Side-chain recognition between a minibinder and a Bradyrhizobium protein

The target, a putative transcriptional regulator from Bradyrhizobium: MKARALVAWNVRRIRVDRGIPQEQLAYDAGIDRSYMSGLERQSENPTIDLLDRLAETLGVHLSEFFVQPPKGAATPKTLPKGRKSPRLGSKKQ

The starting design, an 84-residue minibinder: QTAAERAREANELIWELASEFMDFFLEVGIYEDKLYEKVLKKLLKKFIARRKKAGASKAEIKKQSKDVEAMLELLFIAYKEENQ

Structure prediction before any mutation:
Amino acid sequence: MKARALVAWNVRRIRVDRGIPQEQLAYDAGIDRSYMSGLERQSENPTIDLLDRLAETLGVHLSEFFVQPPKGAATPKTLPKGRKSPRLGSKKQ
Amino acid sequence: QTAAERAREANELIWELASEFMDFFLEVGIYEDKLYEKVLKKLLKKFIARRKKAGASKAEIKKQSKDVEAMLELLFIAYKEENQ
């Protein structure tokens, strides 16, 4: 398995959990839309600096992009309507 | 070869080494700092050797080696949190 598969899965998971469309995340992070799509499709090798910008934009620690998916975890497919992830609120301290 | 092409090649190698690091720790299931340091040192030596063969300058390699260290540290932190 390639390490960028972790980044692709976690970036998508985090933004879907927060109801953020891929296009909006790209805009907010100042990243080209096609590059953002490629990152989630594992066709791009992002730099540490780019990952820093994504983490800052999403308000997460950079290490959250490298969390292993649970075995058998499905790729997040659709954005939850009107829901925000409680994980962000519960981890703020 | 342009500076941009060299940077892209270095970044591709960093992600290749990140994948090797990930596979090693998923296989062994041991999350000790001394083991991390040994694997990091081995992969840094591999990075340096590959970049020298590709014609990268000493300054480029030194700078890019910091990116290898940063990437692998992030993987190790996340790995420890998930595989404990």

The site brought together the target's N-terminal segment from Met1 to Val7, a loop and helix from Asn45 to Asp52, and the stretch from Leu62 to Gln68. On helix 1 of the starting binder, Asn11, Trp15 and Ser19 hydrogen-bonded to the target backbone, while Met22 and Leu26 supplied packing. On helix 3, Met71, Leu74, Leu75 and Ala78 gathered around target Phe66, and Glu82 lay against target Val67. All structures and outcomes described here were computed, and experiments would be needed to confirm them.

1. L26R/L74A ranked far higher than the start and became the current lead. Ala74 kept leucine's contacts with target Leu62, Ser63 and Phe66, and binder Asp67 now reached target Ile48. Arg26 only grazed target Met1 and Gln68, whereas Leu26 had rested against Gln68. A smaller residue at 74 may have let helix 3 settle more comfortably, although neither mutation was tested alone.

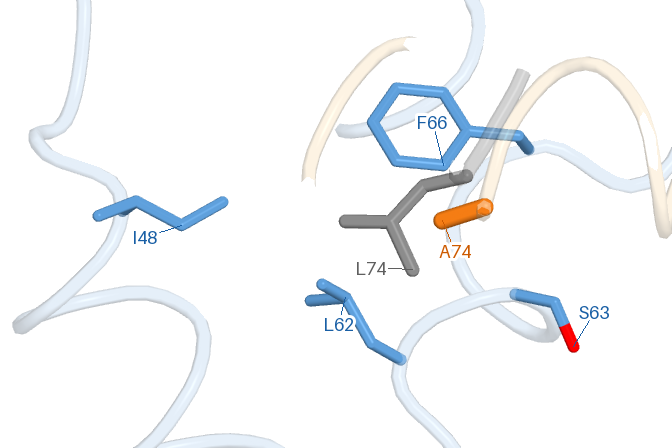
L74A with target Ile48, Leu62, Ser63 and Phe66, showing the old side chain in gray, the new one in orange and target residues in blue. Each close-up shows one of several predicted models, with close polar atoms joined by dashes; the description keeps to bonds found in a majority of the models.

2. W15L/Y79F ranked far lower than the current lead, and no reliable complex was predicted. Trp15 had nestled among target Ala3, Arg4, Val7, Asn45, Pro46, Leu51 and Phe66, hydrogen-bonding to the Pro46 backbone, while Tyr79 had hydrogen-bonded to target Gln68. Neither new side chain could form such a bond. Losing the broad indole ring was probably the heavier cost.

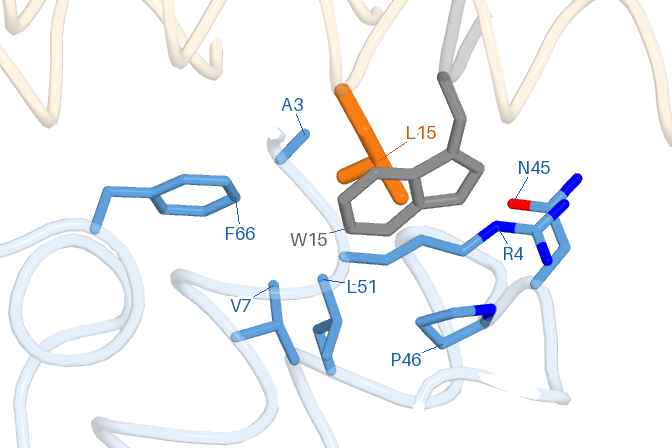
W15L among target Ala3, Arg4, Val7, Asn45, Pro46, Leu51 and Phe66.

3. For N11S, the predicted effect was strongly negative. Asn11 had hydrogen-bonded to the backbone of target Asn45 and leaned on Thr47, but with serine the binder could not be placed with confidence. Serine is also polar, so the likely difficulty was its shorter reach toward the target loop.

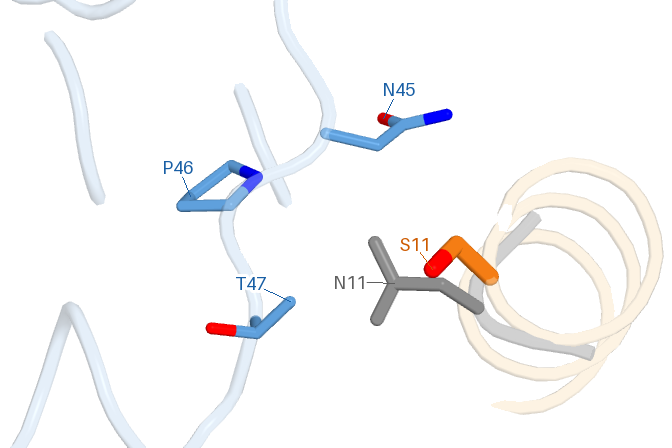
N11S, overlaid on the earlier design's pose, beside target Asn45, Pro46 and Thr47.

4. R26L/L75I ranked better, and both mutations were carried forward. Leu26 regained its packing against target Gln68, and Ile75 took over leucine's contact with target Phe66. Binder Trp15 and Met71 both lost touch with that ring, so the gain was not simply a matter of more contact. The current lead now differed from the start only by L74A/L75I, showing that Arg26 was dispensable.

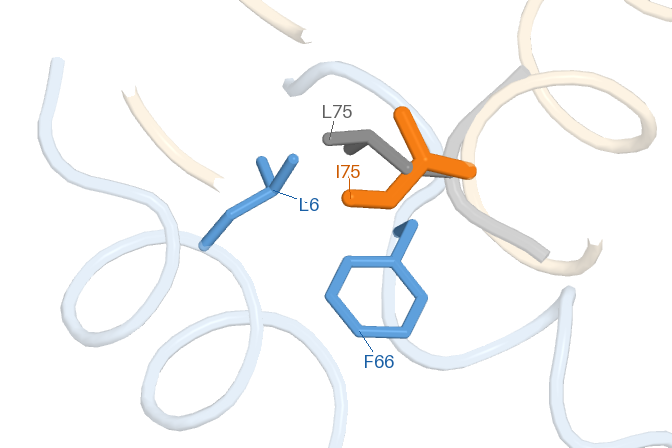
L75I next to target Leu6 and Phe66.

5. M22W/A78F was predicted to bind far worse, with no dependable binding geometry. Met22 had fitted against target Lys2, Ala3 and Leu6, and Ala78 against target Ser63 and Phe66. Large, rigid rings probably overfilled space suited to a flexible chain or a methyl group, though either mutation could have been responsible.

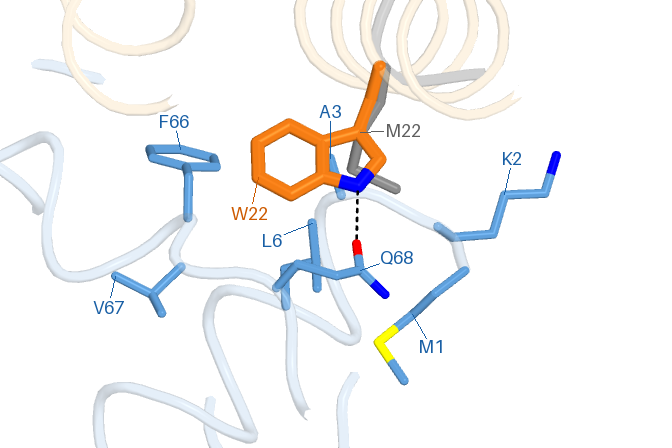
M22W with target Met1, Lys2, Ala3, Leu6, Phe66, Val67 and Gln68.

6. I75V/A78I ranked far worse. Val75 still met target Phe66, and Ile78 added target Val67 to alanine's contacts with Ser63 and Phe66, but binder Ile77 came away from Ser63. Extra bulk at 78 may have propped the helix off the surface, or the shorter valine may have filled its place less well.

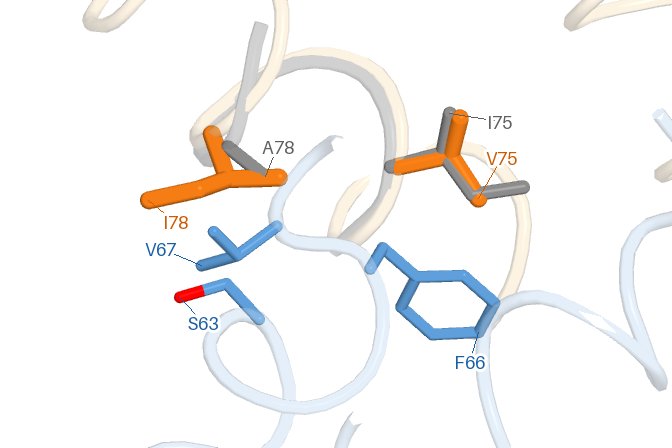
I75V and A78I beside target Ser63, Phe66 and Val67.

7. W15V was expected to hurt binding severely, and it left the binder's placement uncertain. Valine could neither span the largely nonpolar pocket formed by target Ala3, Arg4, Val7, Asn45, Pro46 and Leu51 nor replace the indole's hydrogen bond to the Pro46 backbone. This single mutation isolated the importance of Trp15, which design 2 had only suggested.

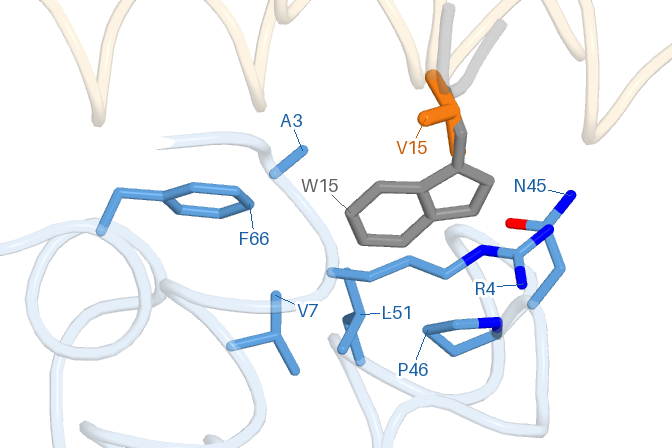
W15V surrounded by target Ala3, Arg4, Val7, Asn45, Pro46, Leu51 and Phe66.

8. M22V/D67I ranked about level with the current lead and was not adopted. Val22 kept target Ala3 and Leu6 but gave up Lys2, while Ile67 lay against target Ile48 as aspartate had. Elsewhere, binder Trp15 regained target Phe66, binder Asp23 hydrogen-bonded to the target Met1 backbone, and binder Ala70 lost Ile48. These small gains and losses may have cancelled.

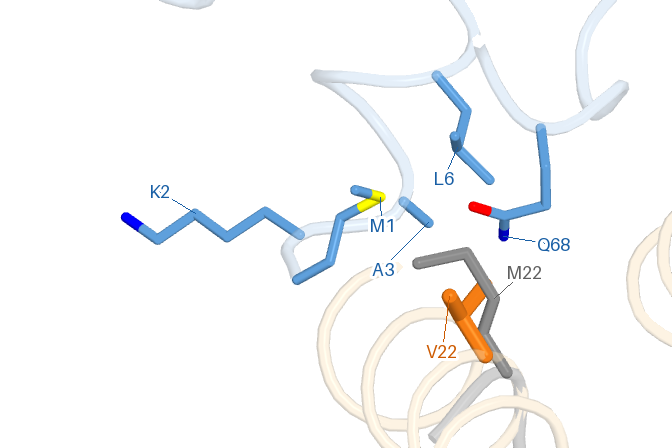
M22V near target Met1, Lys2, Ala3, Leu6 and Gln68.

9. S19I/A74M had a large negative predicted effect. Ile19, lacking serine's hydroxyl, lost the hydrogen bond to the target Ala3 backbone. Met74 added target His61 to alanine's contacts, and binder Met71 regained target Phe66, but binder Trp15, Met22 and Leu26 lost target Leu51, Lys2 and Gln68, respectively. The missing bond, renewed bulk at 74, or both may have unseated helix 1.

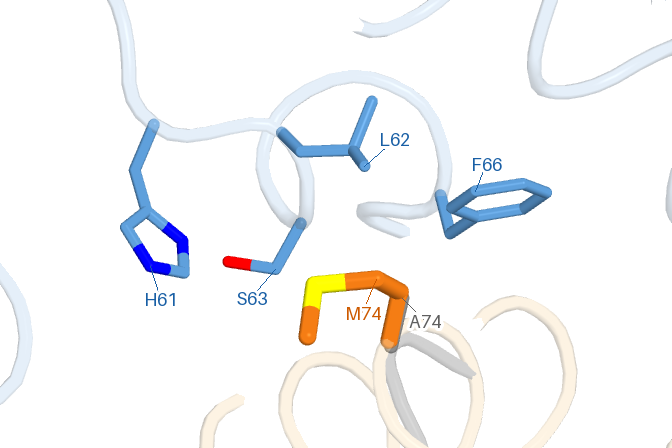
A74M, with the old binder overlaid on the new pose, beside target His61, Leu62, Ser63 and Phe66.

10. E82Q was predicted to bind better and joined the current lead. Glu82 had been hydrogen-bonding to the backbone of target Gln68. Gln82 also made such a bond and added packing against target Val67 and Gln68. A neutral amide costs less to withdraw from water than a carboxylate, which plausibly allowed the closer fit.

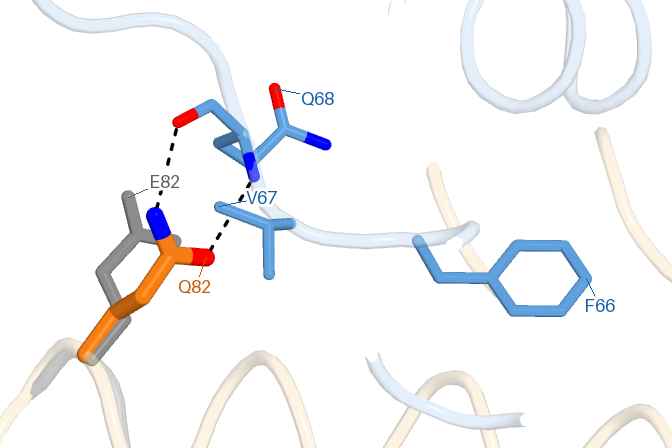
E82Q alongside target Phe66, Val67 and Gln68.

11. E12I/K63D left the ranking essentially unchanged, and neither mutation was kept. Ile12 merely brushed target Asn45, as glutamate had. Binder Lys63 had made a glancing contact with target Asp49, and Asp63 found no consistent partner. Both positions seemed too peripheral for even changes of charge to matter much.

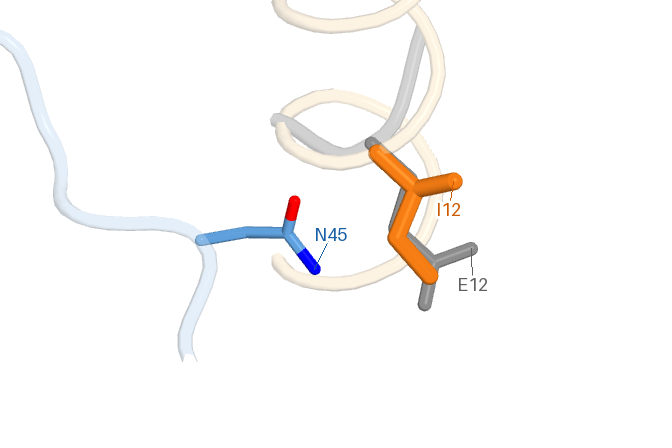
E12I near target Asn45.

12. A70K/Y79L ranked higher and became the current lead. Ala70 had touched only target Ile48, whereas Lys70 lay along Ile48 and Leu62 and formed a salt bridge with target Asp52. Lysine's hydrocarbon stem and charged tip suited this nonpolar patch with an acidic edge. That probably outweighed the loss of Tyr79's hydrogen bond to target Gln68, which Leu79 scarcely reached, and the new proximity of binder Asp67 to the like-charged target Asp49.

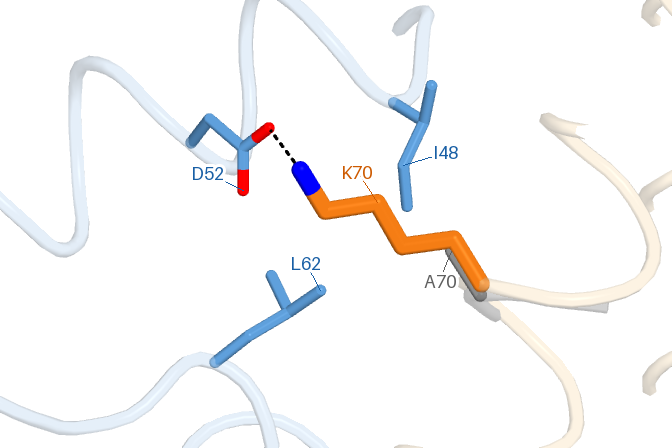
A70K with target Ile48, Asp52 and Leu62.

13. D67F/I75L ranked lower. Phe67 retained the contact with target Ile48 and removed the like-charge pairing with target Asp49, while Leu75 still met target Phe66, so the contacts did not explain the decline. A preference for isoleucine at 75 would agree with designs 4 and 6, but that position never changed alone.

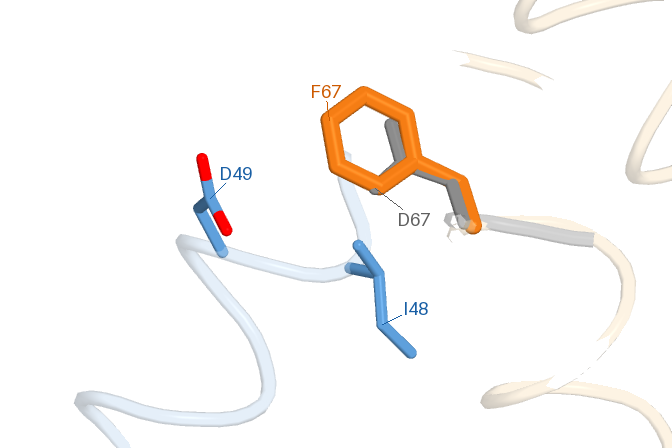
D67F beside target Ile48 and Asp49.

14. The predicted effect of A18G/I77V was roughly neutral, and the current lead stood. Gly18, like alanine, hardly met target Ala3. Val77 preserved the contact with target Ser63, and binder Met71 picked up target Phe66. The methyl group trimmed from each position had apparently contributed little.

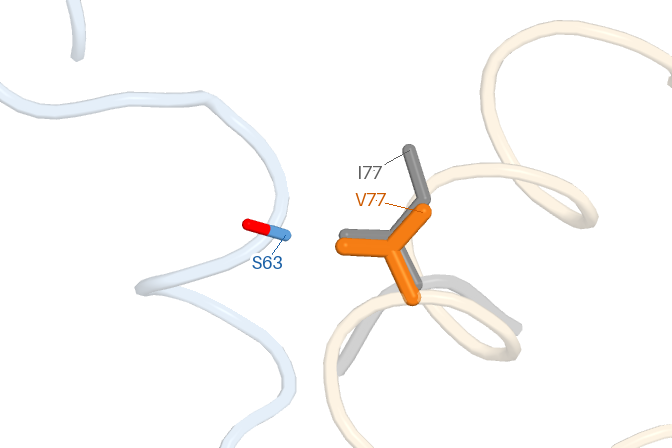
I77V next to target Ser63.

15. S19Q/D23P ranked about the same and was set aside. Gln19 maintained a hydrogen bond to the target Ala3 backbone and also touched Lys2, while Pro23 lost aspartate's faint contact with target Met1. Binder Glu12 gained a hydrogen bond to target Asn45 and binder Lys70 packed against target Asp52, but binder Asn11 lost a bond to the target Pro46 backbone. Together with design 9, this suggested that hydrogen bonding mattered more than size at 19.

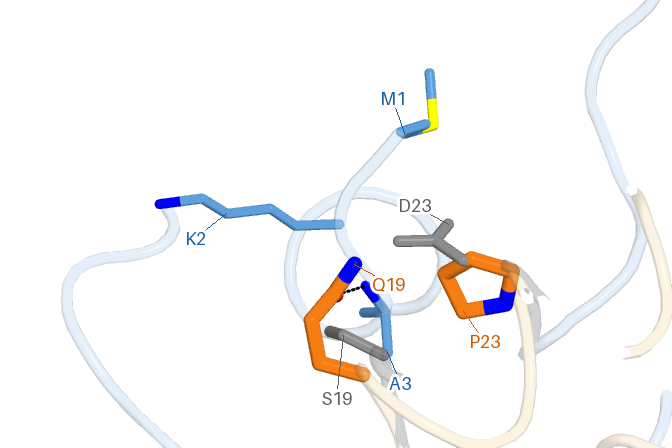
S19Q and D23P with target Met1, Lys2 and Ala3.

16. A74D/I75L was predicted to bind far worse and yielded no trustworthy model of the complex. Ala74 had sat against target Leu62, Ser63 and Phe66, and Ile75 against Phe66. Because earlier designs had docked with Leu75, the likelier cause was Asp74, which would have pressed a charge into a close, mostly nonpolar contact.

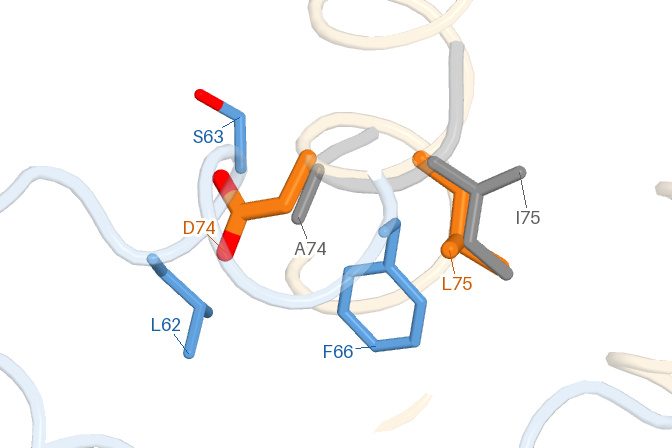
A74D and I75L, overlaid on the earlier design's pose, near target Leu62, Ser63 and Phe66.

Design 12 was the best overall. It carried A70K/L74A/L75I/Y79L/E82Q, ranked far higher than the start and had a confidently predicted interface.

Its sequence: QTAAERAREANELIWELASEFMDFFLEVGIYEDKLYEKVLKKLLKKFIARRKKAGASKAEIKKQSKDVEKMLEAIFIALKEQNQ

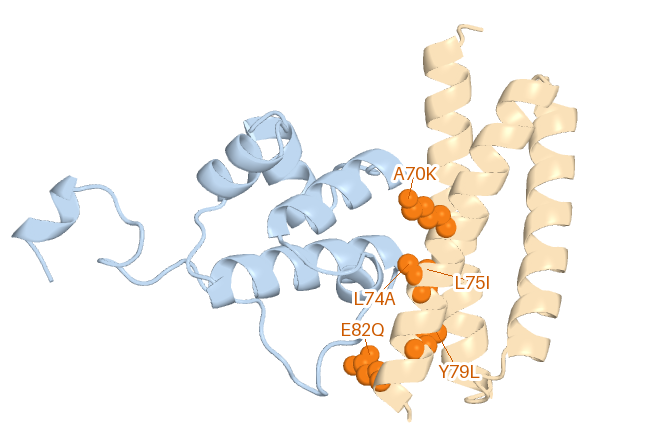
The whole final complex, with the target in pale blue, the binder in pale orange and side chains that differ from the start as orange spheres.

On binder helix 1, the predictions favored tryptophan at 15, filling the pocket beside target Pro46, and asparagine at 11, reaching the backbone of the same loop. Single mutations to smaller residues were very costly at both. Paired mutations pointed more tentatively to a hydrogen-bonding side chain at 19, either serine or glutamine, and a moderately sized nonpolar one at 22, either methionine or valine.

On helix 3, the predictions favored a compact nonpolar face against target Phe66, with alanine at 74 and 78 and isoleucine at 75. This face was flanked by lysine at 70, paired with target Asp52, and neutral glutamine at 82, against target Val67 and Gln68. Of these preferences, only the glutamine was tested alone. The changes to avoid, as far as the predictions showed, were shrinking Asn11 or Trp15, removing the hydrogen bond at 19, placing a large ring at 22, adding bulk at 74 or 78, and burying a charge at 74.